# Mutants of a minibinder against a hemerythrin-like protein

The target is a hemerythrin-like domain-containing protein from Sulfuricellaceae.

Target sequence: MDRTMKIEFAWKDETHLLHLPEMDATHREFVDLLLRAQRAPDGELAQCLDSLLDHTRAHFKHESGMMSACGLSSRAEHEAEHQRILGELGRMRARAEGSRTAFVRAYLVEAVPDWFRTHLATMDSDLAAKYRQAFP

Starting binder sequence: SIIRMLVIILIAVAEEKGKGEIKEKLWELVEKYKDIEDVDEAIFKLRTEAENFGLASEELEEYLEEIREYGKR

All structures and changes in binding described here come from computation, not measurement.

## E24→D

E24→D in the binder is predicted to leave binding essentially as it is. Position 24 lies in helix 2, and neither glutamate nor the shorter aspartate makes lasting contact with the target. The starting design remains the current lead.

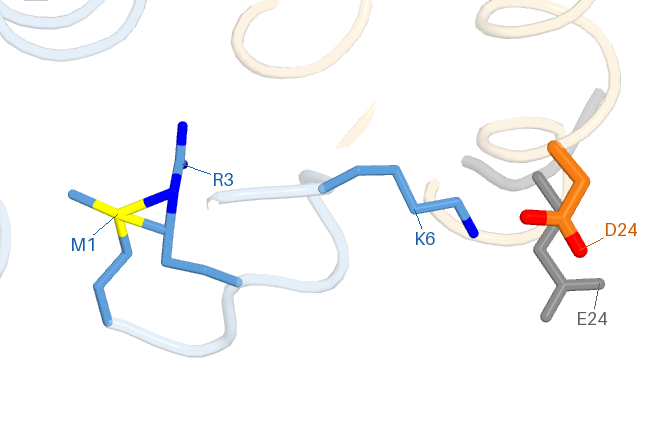
Binder mutation E24→D with target residues M1, R3 and K6; in all close-ups the old side chain is gray, the new one orange and the target's residues blue. Here and below, any dashes link polar atoms that lie close in one sampled model; only those that persist from model to model count as bonds in the text.

## I9→D

If I9→D is made, the binder is predicted to bind far worse. I9, in helix 1, rests against the target's A102, F103 and A106, whereas the mutant cannot be placed reliably on the target. The likely cause is the cost of stripping water from a carboxylate to bury it against a nonpolar patch. I9 is kept.

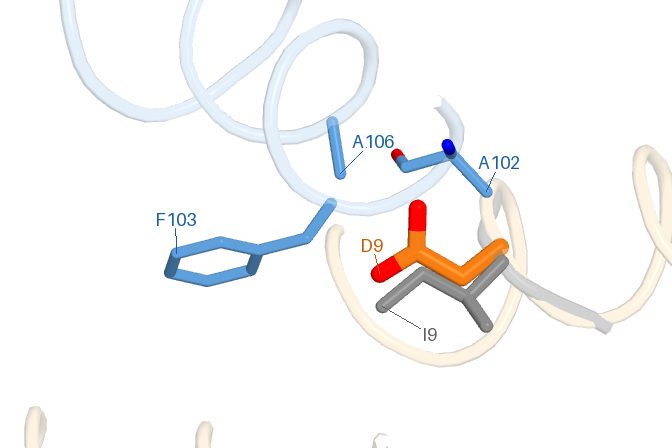
I9→D laid onto the earlier design's pose, with target residues A102, F103 and A106.

## S1→K and M5→F

The pairing of S1→K with M5→F is notable for greatly impairing predicted binding. In the current lead, the N-terminal S1 forms a backbone hydrogen bond to the target's E110, and M5 in helix 1 lies across the target's F103, A106, Y107, E110 and A111. No dependable binding mode emerges for the mutant. A rigid ring may fit poorly where methionine bends to the surface, but this mutant alone cannot separate the two mutations. Neither is kept.

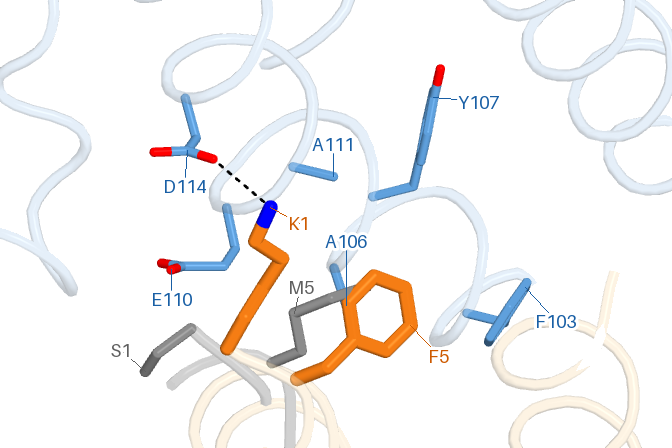
S1→K and M5→F with target residues F103, A106, Y107, E110, A111 and D114.

## K23→E and V30→A

K23→E and V30→A, applied together, yield a binder predicted to be tighter. Both lie in helix 2. K23 only grazes the target's R3, and E23 similarly grazes the target's K6, while position 30 has no persistent contact as valine or alanine. An acid may suit the basic residues near the target's N-terminus, and alanine generally favors helices more than valine does. These faint contacts do not explain the gain, however, and neither mutation can be credited alone. The double mutant becomes the current lead.

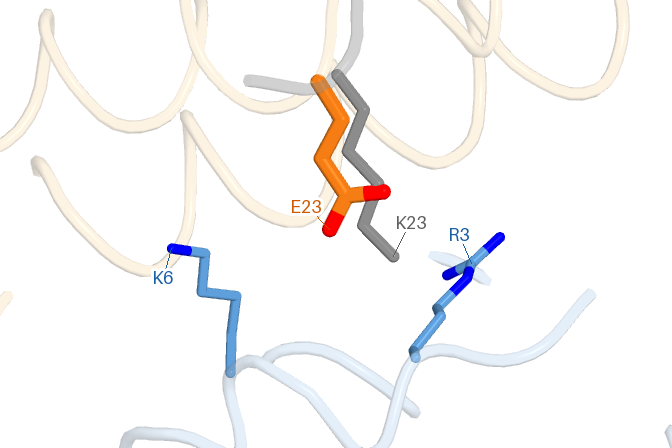
K23→E with target residues R3 and K6.

## G20→P

Introduced into the current lead, G20→P is a neutral change for predicted binding. Proline restricts the backbone far more than glycine, but this loop position does not engage the target with either residue. The mutation is not carried forward.

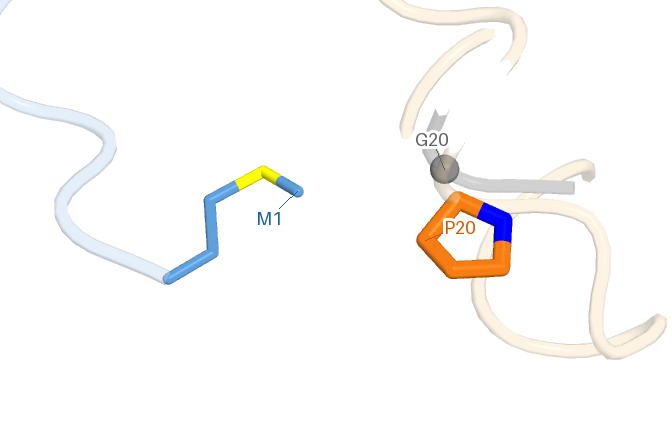
G20→P with target residue M1.

## E66→M and Y70→L

For the mutant with E66→M and Y70→L, both in helix 4, the predicted affinity holds steady. E66 forms a salt bridge with the target's R95 and touches its F103; methionine gives up the bridge but lies against R95, R100 and F103. Y70 contacts the target's E88, M92, F103 and Y107, and leucine retains all but M92.

Elsewhere, the binder's I9 loses contact with the target's A102, and the binder's Y63 loses its hydrogen bond to that residue's backbone. Gains and losses may cancel, though the individual effects are unknown. The current lead is unchanged.

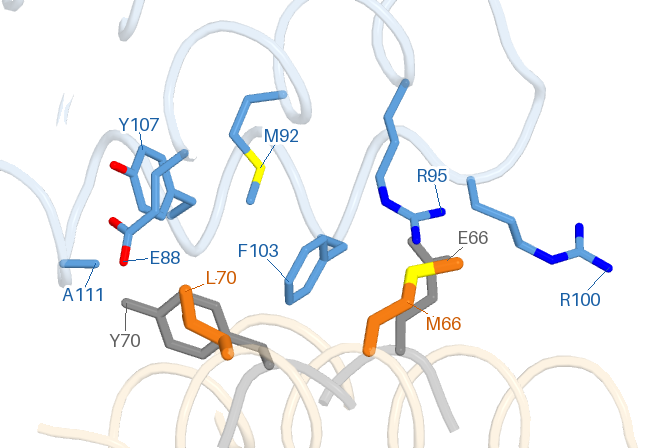
E66→M and Y70→L with target residues E88, M92, R95, R100, F103, Y107 and A111.

## E15→D

E15→D in helix 1 leaves computed binding about the same. The glutamate just brushes the target's M1, and the shorter aspartate has no regular partner. The binder's R4 picks up a contact with the target's I7, with no evident benefit. E15 is retained.

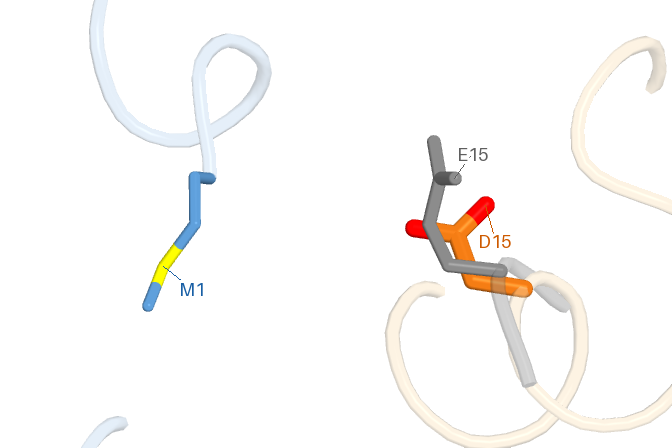
E15→D with target residue M1.

## E69→A

If E69→A is made, the binder is expected to bind about equally well. E69, in helix 4, makes only marginal contact with the target's R95, and alanine makes none that lasts. The acid thus appears to contribute little in this background. The mutation is not adopted.

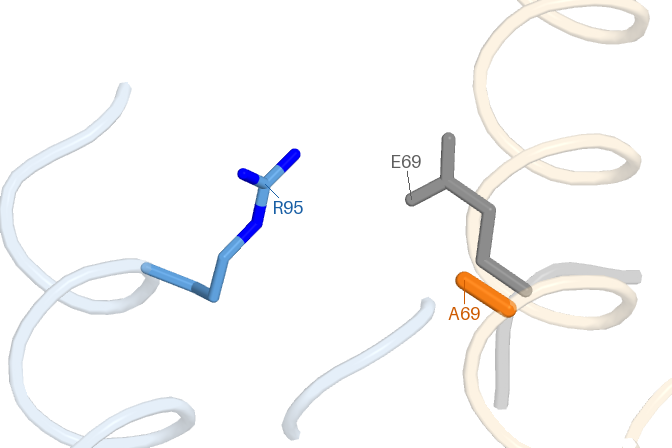
E69→A with target residue R95.

## E66→Q

E66→Q merits a look because it improves predicted binding. Glutamine remains against the target's R95 and F103 but no longer forms the salt bridge with R95. A neutral amide of the same size may be easier to accommodate beside the F103 ring, offsetting the lost charge pair. That inference is compatible with the earlier tolerance of uncharged methionine here, although Y70→L accompanied it. This mutant becomes the current lead, carrying K23→E, V30→A and E66→Q.

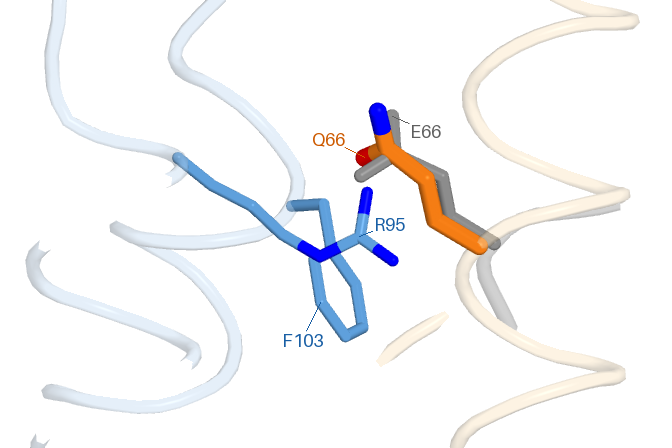
E66→Q with target residues R95 and F103.

## E59→P

E59→P, applied to the current lead, yields a binder with equivalent predicted affinity. Both residues contact the target's R100, so that contact does not seem to need a negative charge. Proline often disrupts helices, but may be tolerated because this position is early in helix 4. E59 stays.

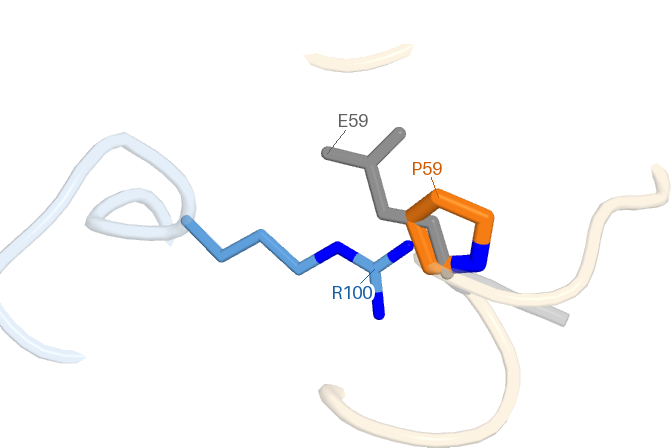
E59→P with target residue R100.

## G20→P and I67→V

Introduced together, G20→P and I67→V are neutral for modelled binding. Loop position 20 again stays clear of the target. In helix 4, valine is one carbon smaller than isoleucine yet still reaches the target's F103, which suggests that either branched nonpolar side chain can serve. Neither mutation is carried forward.

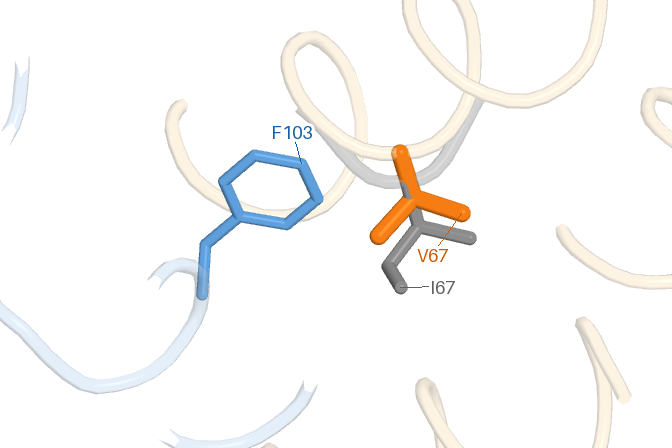
I67→V with target residue F103.

## M5→L

For the M5→L mutant, the predicted affinity declines. The binder's M5 spans the target's F103, A106, Y107 and E110, whereas leucine reaches only A106 and E110. The binder's I8 gains a contact with E110, but its I9 loses A102 and A106, and its Y63 loses F103. Leucine is similarly hydrophobic but shorter and branched, so it probably fails to reach the two aromatic rings and unsettles the neighboring contacts. M5 is kept.

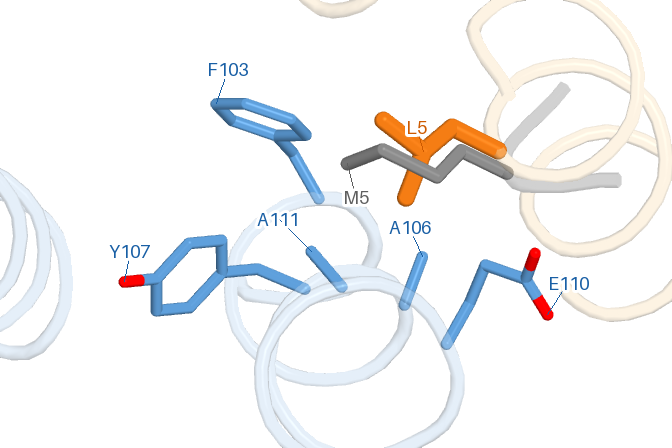
M5→L with target residues F103, A106, Y107, E110 and A111.

## R4→E and Q66→K

R4→E with Q66→K in the binder greatly weakens predicted binding. In the current lead, R4 in helix 1 lies against the target's E110 and forms a salt bridge with it, while Q66 contacts the target's R95 and F103. The mutant's position on the target is too uncertain to assign contacts. Each mutation would bring like charges together, E4 near E110 and K66 near R95, so repulsion is a plausible cause, though either or both could be responsible. Both are discarded.

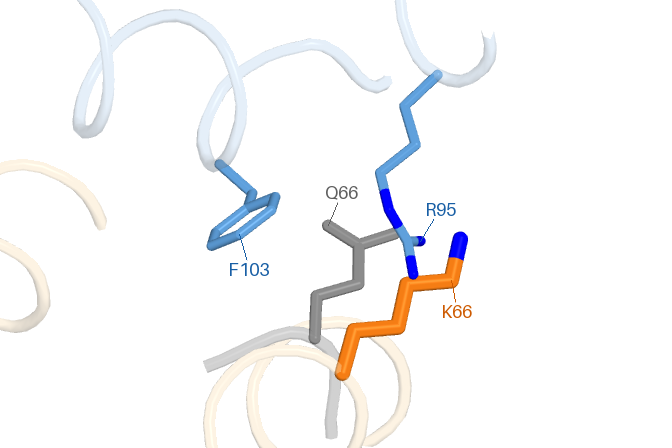
Q66→K laid onto the earlier design's pose, with target residues R95 and F103.

## Y63→H

If Y63→H is made, the binder is predicted to bind worse. Y63, in helix 4, contacts the target's R100, A102 and F103 and hydrogen-bonds to the A102 backbone. Histidine still touches R100 and A102 but loses both F103 and the hydrogen bond. Its smaller ring probably cannot reproduce the geometry that lets tyrosine make both interactions. Y63 is retained.

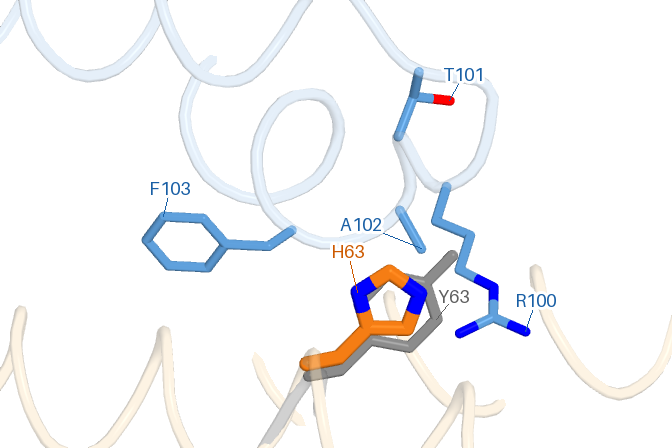
Y63→H with target residues R100, T101, A102 and F103.

## E23→Y and Y63→W

The combination of E23→Y and Y63→W is of interest because it impairs predicted binding. E23 lightly touches the target's T4 and M5, whereas Y23 settles against its R3. The binder's E15 also gains a contact with R3, and its E59 forms a salt bridge with the target's R100.

Tryptophan at position 63, like histidine, keeps the target's R100 and A102 but loses F103 and the backbone hydrogen bond. The shared loss suggests that tyrosine's shape and hydroxyl matter more than ring size, although E23→Y may also contribute. The current lead stands.

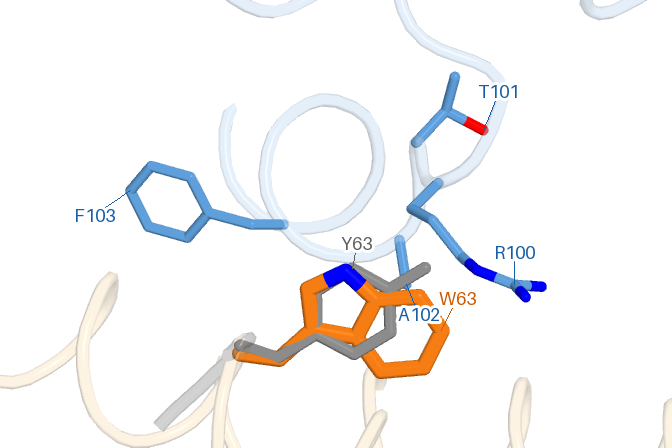
Y63→W with target residues R100, T101, A102 and F103.

## M5→F

M5→F, applied alone, yields a binder predicted to be far looser. Phenylalanine still touches the target's F103, A106 and Y107 but loses E110, and the binder's I9 loses A102. These modest changes do not fully explain so large a decline. Together with the leucine result, they suggest that the site favors a long, flexible, unbranched side chain. M5→F could by itself account for the earlier decline with S1→K, whose own effect remains unknown. The mutation is not kept.

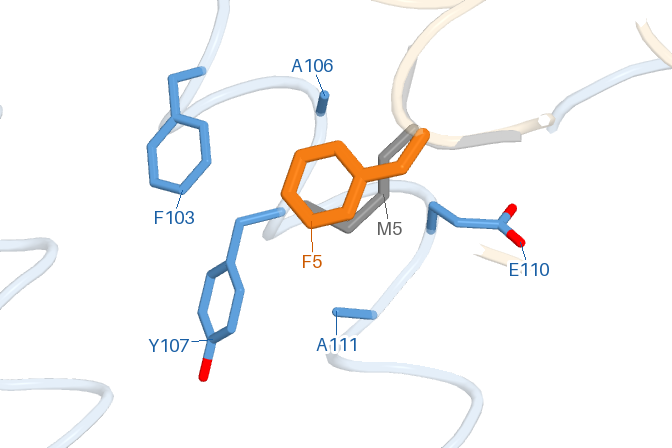
M5→F with target residues F103, A106, Y107, E110 and A111.

## Final design and interface preferences

The best design carries K23→E, V30→A and E66→Q, and is predicted to bind better than the starting design, with a confidently modelled interface.

Final binder sequence: SIIRMLVIILIAVAEEKGKGEIEEKLWELAEKYKDIEDVDEAIFKLRTEAENFGLASEELEEYLEQIREYGKR

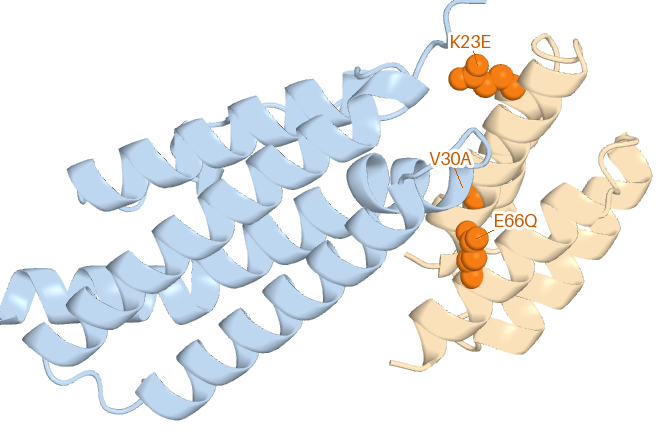
The whole final complex, with the target in pale blue, the binder in pale orange and the side chains that differ from the start as orange spheres.

The predictions favor a binder whose helices 1 and 4 cover the target's nonpolar patch of A102, F103, A106 and Y107. The clearest preferences are for flexible methionine at binder position 5, a nonpolar residue such as isoleucine at 9, and tyrosine at 63, which both contacts F103 and hydrogen-bonds to the A102 backbone. The binder's I8, I67 and Y70 extend this surface, with valine at 67 and leucine at 70 tolerated in double mutants.

At the charged rim, the binder's R4 pairs with the target's E110, its E62 with R100 and, in the final model, its E69 with R95. A salt bridge is not always preferred, since neutral glutamine outperforms glutamate at position 66. E23 and A30 are favored as a pair, while the substitutions tried at 15, 20, 24, 59 and 69 make little difference.

The predictions argue against a carboxylate at position 9, leucine or phenylalanine at 5, and histidine or probably tryptophan at 63. They also disfavor the combination of E4 and K66, which would set like charges against the target's E110 and R95.